# Side-chain swaps in a minibinder against a mycobacterial HAD hydrolase

Target, a HAD family hydrolase from Mycobacteriaceae: MSALRNSFWWDRADRAPHLEAVIFSLDAVLADPRADERPLAEAVWDLHCSGIRVAVVTGGHWQSVQRPVRDLLGDGAVEVLITGDEVNRPKPDPEVYRQALWQLGVRAADAIAVEDTAPGLRAAVGAGLTTVVVTTTRTAGNDFAGAAAVLPGYRHLSETRCRGLVLGAQRLSA

Starting binder, 68 residues in three helices: MSEALREVLELVRRYLERGGSSEDFRELARLTQEAFRRSGGLYTPHEFFEIFLEAAEIALAEARRRAA

In silico complex, binder last:
């Protein structure tokens, strides 16, 4: 198979990229019902109110994740939700992120992924996305090679940081 | 070649001819999603997305041959 399946190849540098969307993986958050989700919800709402489009990807099935995602993030902030039902190959295959980018209509260079697992990081990077990892105590020792940043919590994720990471990724990807 | 692949391939060819800007990609995504909806359930979402990726491989290979 060509390199095309591992990146969003038509992402040409016809202008400097800017942040249009953030794609969140919630697999670790949804697996832990005791996680304090307020910092995540605040980050998502901040991005949404700043005009940044938000998508969520998960390996779970629609019937299992629709309500928890709505309960965590509210109605209206999440534009695209990609579930395991909509993809054939699970993480670390990049399919789920490529699907999200297609449904958003956004090039990989104009988006970032926010991941919380090593397989998810590999999927997002394989889709050509600048990727931030937010660690938990359970994942802090994992190998996050390829991440543009590794953050100890969602309170460190902001519009300004996300925009800076997109610009920095452009200068590094030469 | 299926009718879906032929249609999507033509859309990708036009996208590449226009230079592939962010705005051009947004339009390509919209048009391919409309094509998916018109297919009336013939494809699952991931089956149609595979058609899109195949069309892109074909169109890019064509473009590379012309540049050589």

The site includes a target loop carrying Trp9, Trp10 and Arg12, a polar stretch from Glu86 to Arg89, and a helix bearing Glu95, Gln99 and Trp102, followed by Gly105 to Arg107. All structures and effects on binding are computed, not measured. Each variant is built on the incumbent, the best design so far, and compared with it.

## 1. Positions 46 and 53

The histidine 46 to serine, leucine 53 to glutamate mutant should bind far more avidly than the starting design. His46 rests against target Val87 and Asn88. The smaller serine keeps Val87 and hydrogen-bonds to Glu95 and the Asn88 backbone. Leu53 hardly reaches the target, whereas glutamate forms salt bridges with its Arg89 and Arg98. Both swaps plausibly suit this polar patch, and both carry forward.

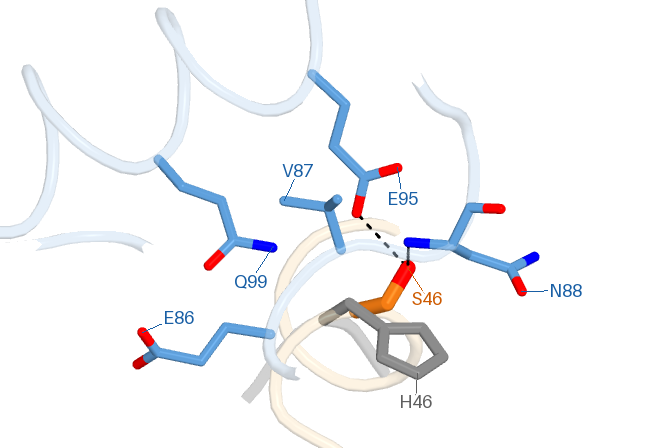
Histidine 46 to serine near target Val87, Asn88 and Glu95, with the old side chain gray, the new one orange and target residues blue. Throughout, dashed lines are the polar contacts of just the one model drawn; some don't hold up in repeat predictions, and the text doesn't count them.

## 2. Positions 33, 45 and 56

With glutamine 33 to asparagine, proline 45 to lysine and alanine 56 to glycine, predicted binding improves. Asn33 keeps the hydrogen bond to the target's Trp102 backbone and adds packing against Gln103. Lys45 makes a salt bridge with target Glu86, which proline only grazes, while Gly56 gives up contact with Phe8. The new charge pair may help, though it is not isolated here. All three swaps stay.

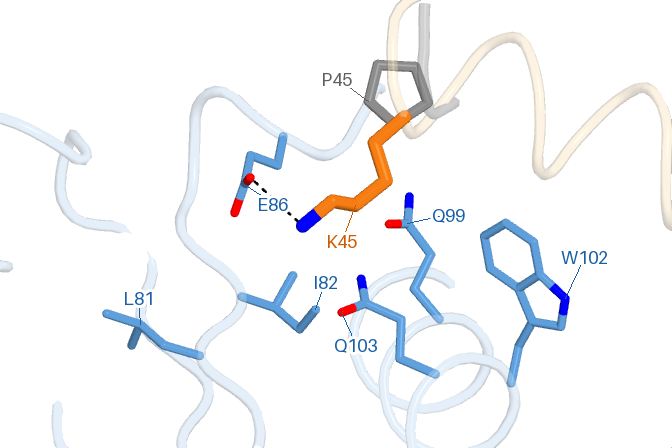
Proline 45 to lysine, with target Glu86, Gln99 and Gln103.

## 3. Positions 26 and 53

Our model suggests that arginine 26 to threonine, together with glutamate 53 to valine, hinders recognition of the target. Thr26 trades a salt bridge with target Glu20 for a hydrogen bond to the Gly105 backbone. In this incumbent, Glu53 hydrogen-bonds to target Trp9 and Trp10, which valine's side chain cannot do. Either loss could matter, and neither swap is kept.

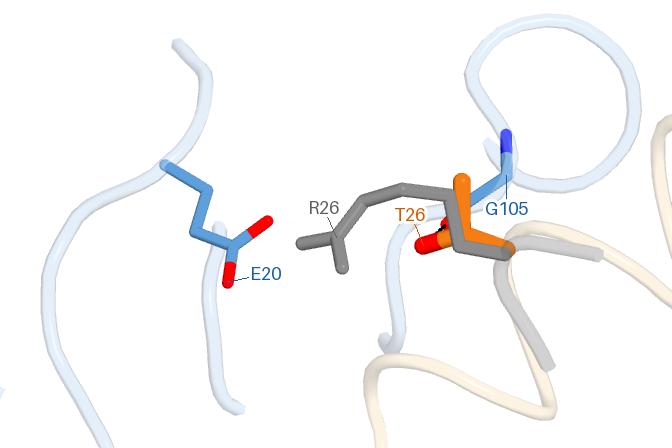
Arginine 26 to threonine, with target Glu20 and Gly105.

## 4. Positions 45 and 50

The lysine 45 to glycine, glutamate 50 to lysine mutant should bind far less avidly than the incumbent. Glycine forfeits the salt bridge to target Glu86. Lys50 finds no stable partner, where glutamate engages target Asn88 and Arg89. The damage cannot be divided between the swaps, and the incumbent stands.

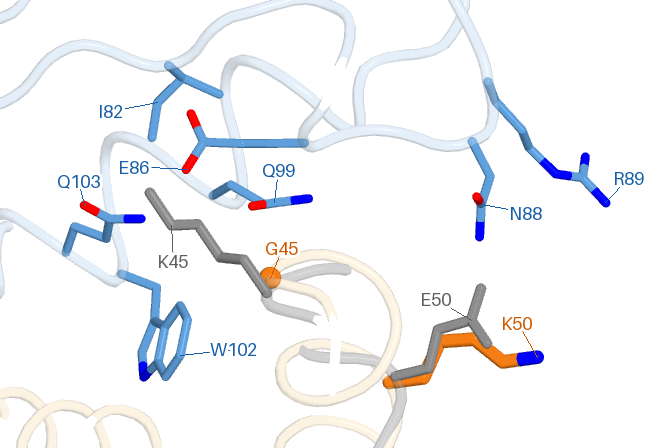
Lysine 45 to glycine and glutamate 50 to lysine, with target Glu86, Asn88 and Arg89.

## 5. Position 50

With glutamate 50 to arginine, modelled binding improves. The local contacts do not explain this: a hydrogen bond to target Asn88 and a salt bridge to Arg89 give way to two neighbouring positive charges. However, binder Glu53 now pairs with Arg89, and binder Phe49 gains packing against target Glu95, so the benefit may be indirect. Arg50 joins the incumbent.

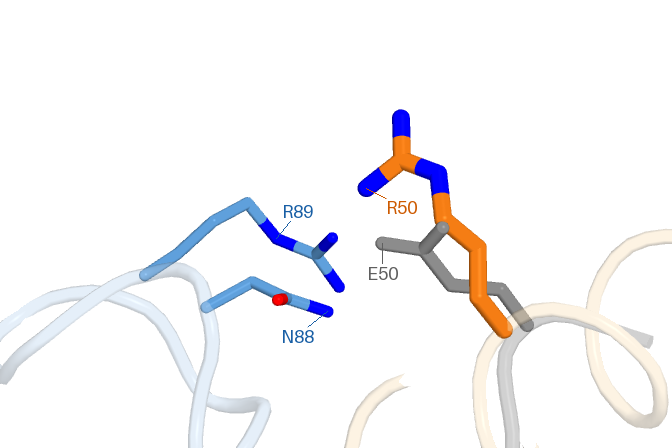
Glutamate 50 to arginine, beside target Asn88 and Arg89.

## 6. Position 26

Our model suggests that arginine 26 to tyrosine severely hinders recognition. The ring lies against target Gly105 but cannot replace the salt bridge to Glu20, and binder Tyr15, Thr32 and Phe49 each lose some packing. This lone swap suggests that the charge pair helps seat the binder's second helix. Arg26 stays.

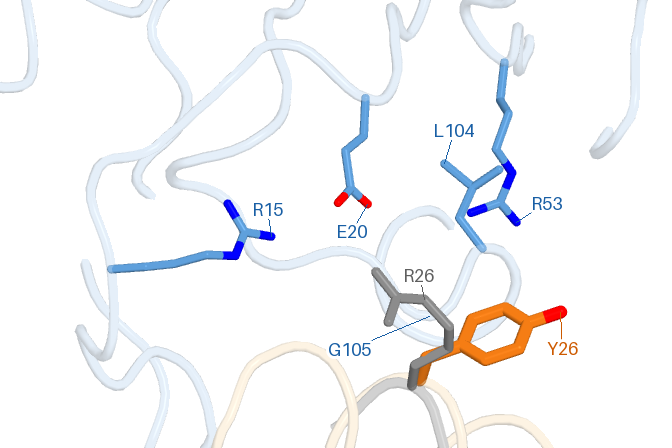
Arginine 26 to tyrosine, with target Glu20 and Gly105.

## 7. Position 45

The lysine 45 to asparagine mutant should bind much less avidly than the incumbent. Asparagine hydrogen-bonds to target Gln99 and Gln103 but loses both packing and charge pairing with Glu86. Lysine's reach and positive charge appear to be worth more than these neutral bonds, and it is retained.

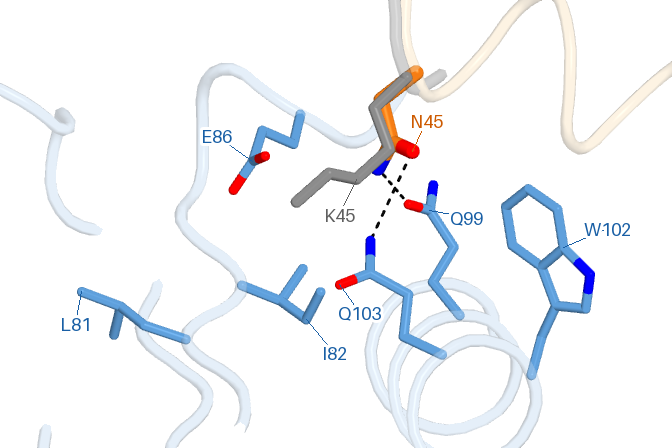
Lysine 45 to asparagine, with target Glu86, Gln99 and Gln103.

## 8. Positions 15, 29 and 53

With tyrosine 15 to leucine, alanine 29 to valine and glutamate 53 to aspartate, predicted binding weakens sharply. The variant cannot be placed reliably, so its contacts are unknown. In the incumbent, Tyr15 lies against target Trp9, Trp10 and Arg12, Ala29 meets Trp102, and Glu53 pairs with Arg89. A lost ring, crowding or a shorter acid could each contribute. All three swaps are dropped.

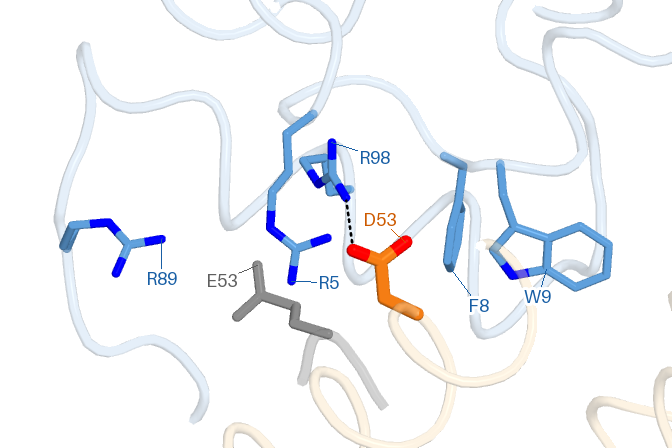
Glutamate 53 to aspartate, with target Trp9, Arg89 and Arg98.

## 9. Positions 49 and 50

Our model suggests that phenylalanine 49 to tyrosine, with arginine 50 to phenylalanine, hinders recognition. Tyr49 keeps target Glu95, Arg98, Gln99 and Trp102 but loses Trp10. Phe50 packs against Arg89 and Glu95, while binder Glu53 loses its bridge to Arg89. Removing the like-charge pairing apparently does not offset these losses, and the incumbent stands.

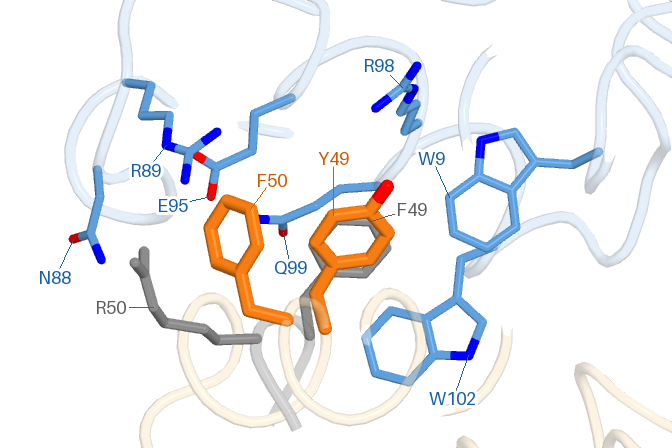
Phenylalanine 49 to tyrosine and arginine 50 to phenylalanine, with target Arg89, Glu95, Arg98 and Trp102.

## 10. Positions 19 and 25

The glycine 19 to aspartate, phenylalanine 25 to valine mutant should bind less avidly than the incumbent. Asp19 gains a salt bridge to target Arg15, while binder Ser22 loses its hydrogen bond to that residue. Val25 touches the same target residues as phenylalanine, Trp10 and Gly105 through Arg107, but may fill the space less well. The cause is uncertain, and neither swap stays.

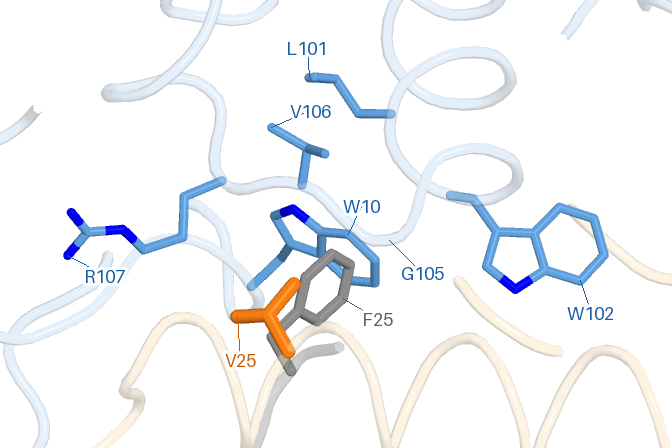
Phenylalanine 25 to valine, with target Trp10, Gly105, Val106 and Arg107.

## 11. Positions 15 and 21

With tyrosine 15 to glutamine and serine 21 to alanine, computed binding weakens greatly. Gln15 holds no lasting contact, giving up tyrosine's packing on target Trp9, Trp10 and Arg12 and its hydrogen bond to the Trp10 backbone. Position 21 is peripheral before and after, so the missing ring is the likelier cause. The incumbent is unchanged.

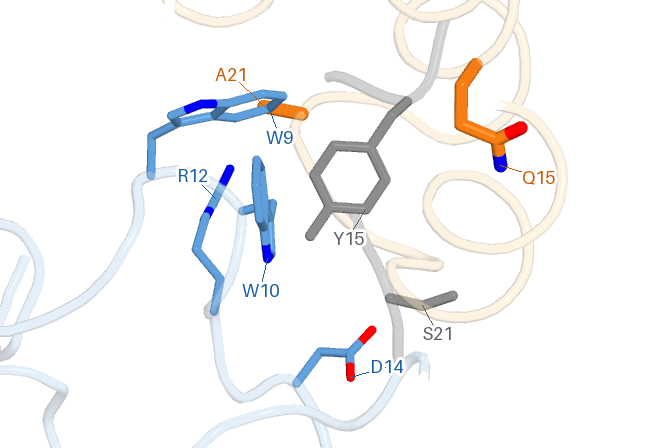
Tyrosine 15 to glutamine and serine 21 to alanine, with target Trp9, Trp10 and Arg12.

## 12. Positions 15 and 22

Our model suggests that tyrosine 15 to isoleucine, with serine 22 to asparagine, strongly hinders recognition. No dependable binding geometry emerges. Isoleucine lacks tyrosine's flat face and hydroxyl, and asparagine enlarges a serine that hydrogen-bonds to target Arg15 and rests against Arg107. Either could disturb the fit, and both are discarded.

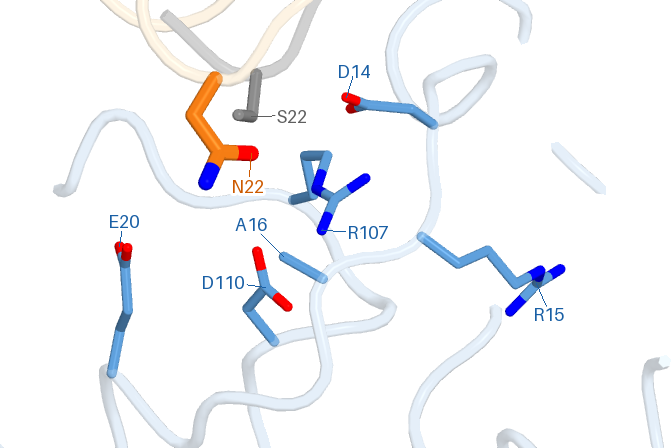
Serine 22 to asparagine, with target Arg15, Arg107 and Asp110.

## 13. Positions 21, 22 and 25

The mutant combining serine 21 to arginine, serine 22 to glutamine and phenylalanine 25 to glutamate should bind far less avidly than the incumbent. Its placement is too uncertain to read contacts from. Two small residues grow, and a charge replaces the ring that sits against target Trp10 and Val106, where shedding water could be costly. None carries forward.

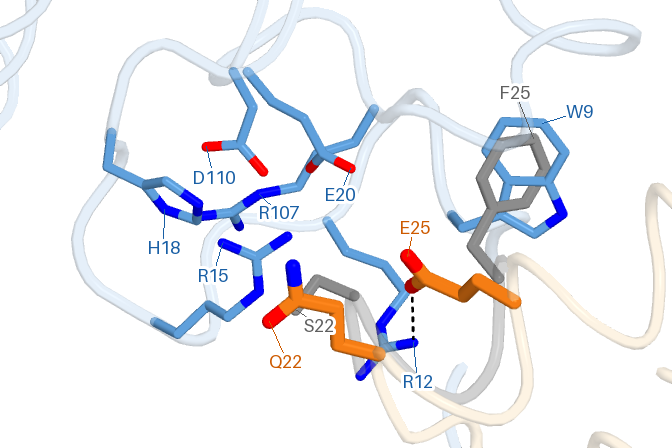
Phenylalanine 25 to glutamate and serine 22 to glutamine, with target Arg15, Arg107 and Asp110.

## 14. Positions 25, 45 and 49

With phenylalanine 25 to arginine, lysine 45 to phenylalanine and phenylalanine 49 to lysine, predicted binding drops steeply. Again the complex is poorly defined. Positive charges replace rings that sit near target Arg107 and Arg98, and target Glu86 loses its lysine partner. Any of these could be responsible, and the incumbent stands.

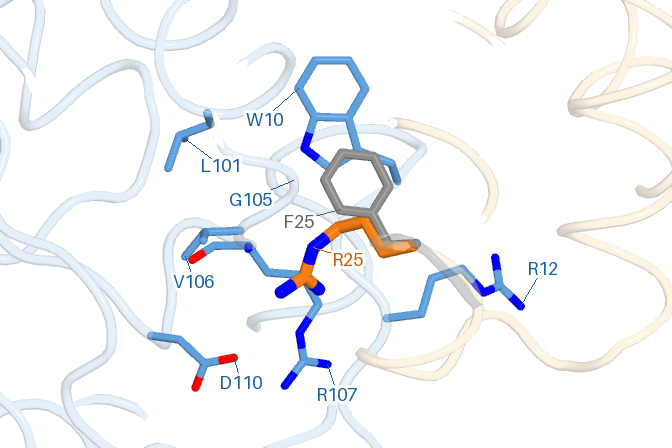
Phenylalanine 25 to arginine, laid onto the earlier design's pose, with target Trp10, Val106 and Arg107.

## 15. Positions 22, 33 and 49

Our model suggests that serine 22 to arginine, asparagine 33 to arginine and phenylalanine 49 to glutamine together greatly hinder recognition. Arg22 bridges to target Asp110 but sits near the like-charged Arg107. Arg33 preserves the hydrogen bond to the Trp102 backbone. Gln49 keeps target Arg98 and Gln99 but loses Trp10, Glu95 and Trp102. That lost packing may outweigh the new salt bridge. The variant is set aside.

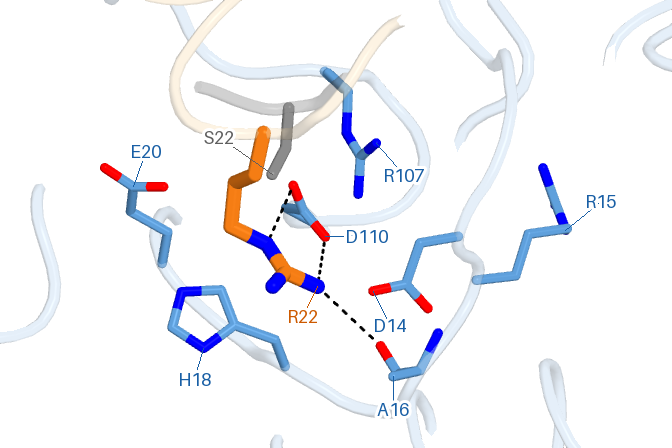
Serine 22 to arginine, with target Ala16, His18, Arg107 and Asp110.

## 16. Positions 50 and 56

The arginine 50 to glutamate, glycine 56 to alanine mutant should bind much less avidly than the incumbent. Both swaps restore starting residues. Glu50 regains target Asn88 and Arg89, and Ala56 packs against Trp9, while binder Phe49 loses Glu95. These mostly attractive contacts do not explain the drop, though its direction agrees with variant 5. Arg50 and Gly56 remain.

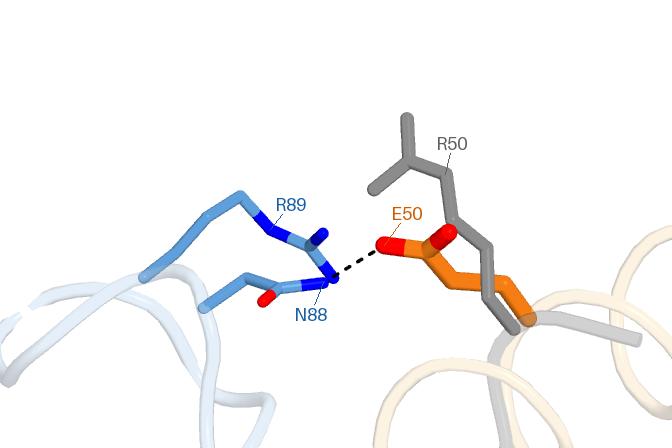
Arginine 50 to glutamate, beside target Asn88 and Arg89.

## 17. Positions 19 and 52

With glycine 19 to alanine and phenylalanine 52 to leucine, predicted binding improves. Ala19, like glycine, only brushes the target. Leu52 keeps Trp102 and exchanges packing on Trp9 and Trp10 for a backbone hydrogen bond to Trp9. Binder Tyr15 and Arg18 gain backbone bonds to target Arg12, and binder Gly20 to Arg107, although a few contacts elsewhere lapse. The binder may settle more snugly, but neither swap can be credited alone. Both are kept.

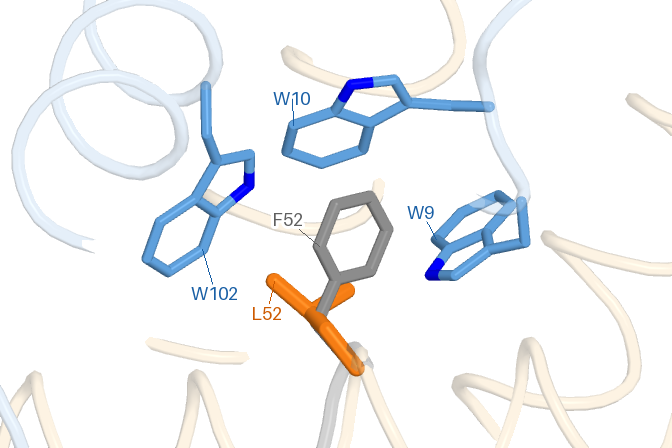
Phenylalanine 52 to leucine, with target Trp9, Trp10 and Trp102.

## The resulting design

Variant 17 is the best overall, with a confidently modelled interface and predicted binding far better than the start. It carries Ala19, Asn33, Lys45, Ser46, Arg50, Leu52, Glu53 and Gly56.

Final sequence: MSEALREVLELVRRYLERAGSSEDFRELARLTNEAFRRSGGLYTKSEFFRILEEAGEIALAEARRRAA

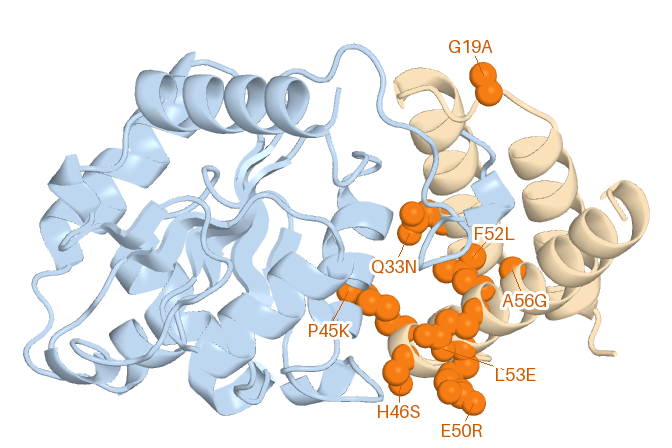
The final complex, with the target pale blue, the binder pale orange and side chains that differ from the start as orange spheres.

## What this target wants

The predictions favor a binder that covers the target's tryptophans with rings and nonpolar side chains. Binder Tyr15 lies on Trp9 and Trp10, Phe25 meets Trp10 and Gly105 through Arg107, and Phe49 spans Trp10 and the helix bearing Trp102. Every variant replacing one of these three fares worse, though always alongside other swaps. Binder Ala29, Asn33, Phe36, Phe48 and Leu52 surround Trp102, and position 52 does not need a ring.

Around this core, the predictions favor long positive side chains at binder positions 26 and 45, paired with target Glu20 and Glu86, each supported by a single swap. They also favor arginine over glutamate at 50 and, on less direct evidence, serine at 46 and glutamate at 53 facing target Arg89.

The changes to avoid are neutralizing 26 or 45 and, more tentatively, putting charges in place of the core rings or enlarging Ser22. An added salt bridge does not guarantee better predicted binding, so each swap is best judged by its effect on the whole interface.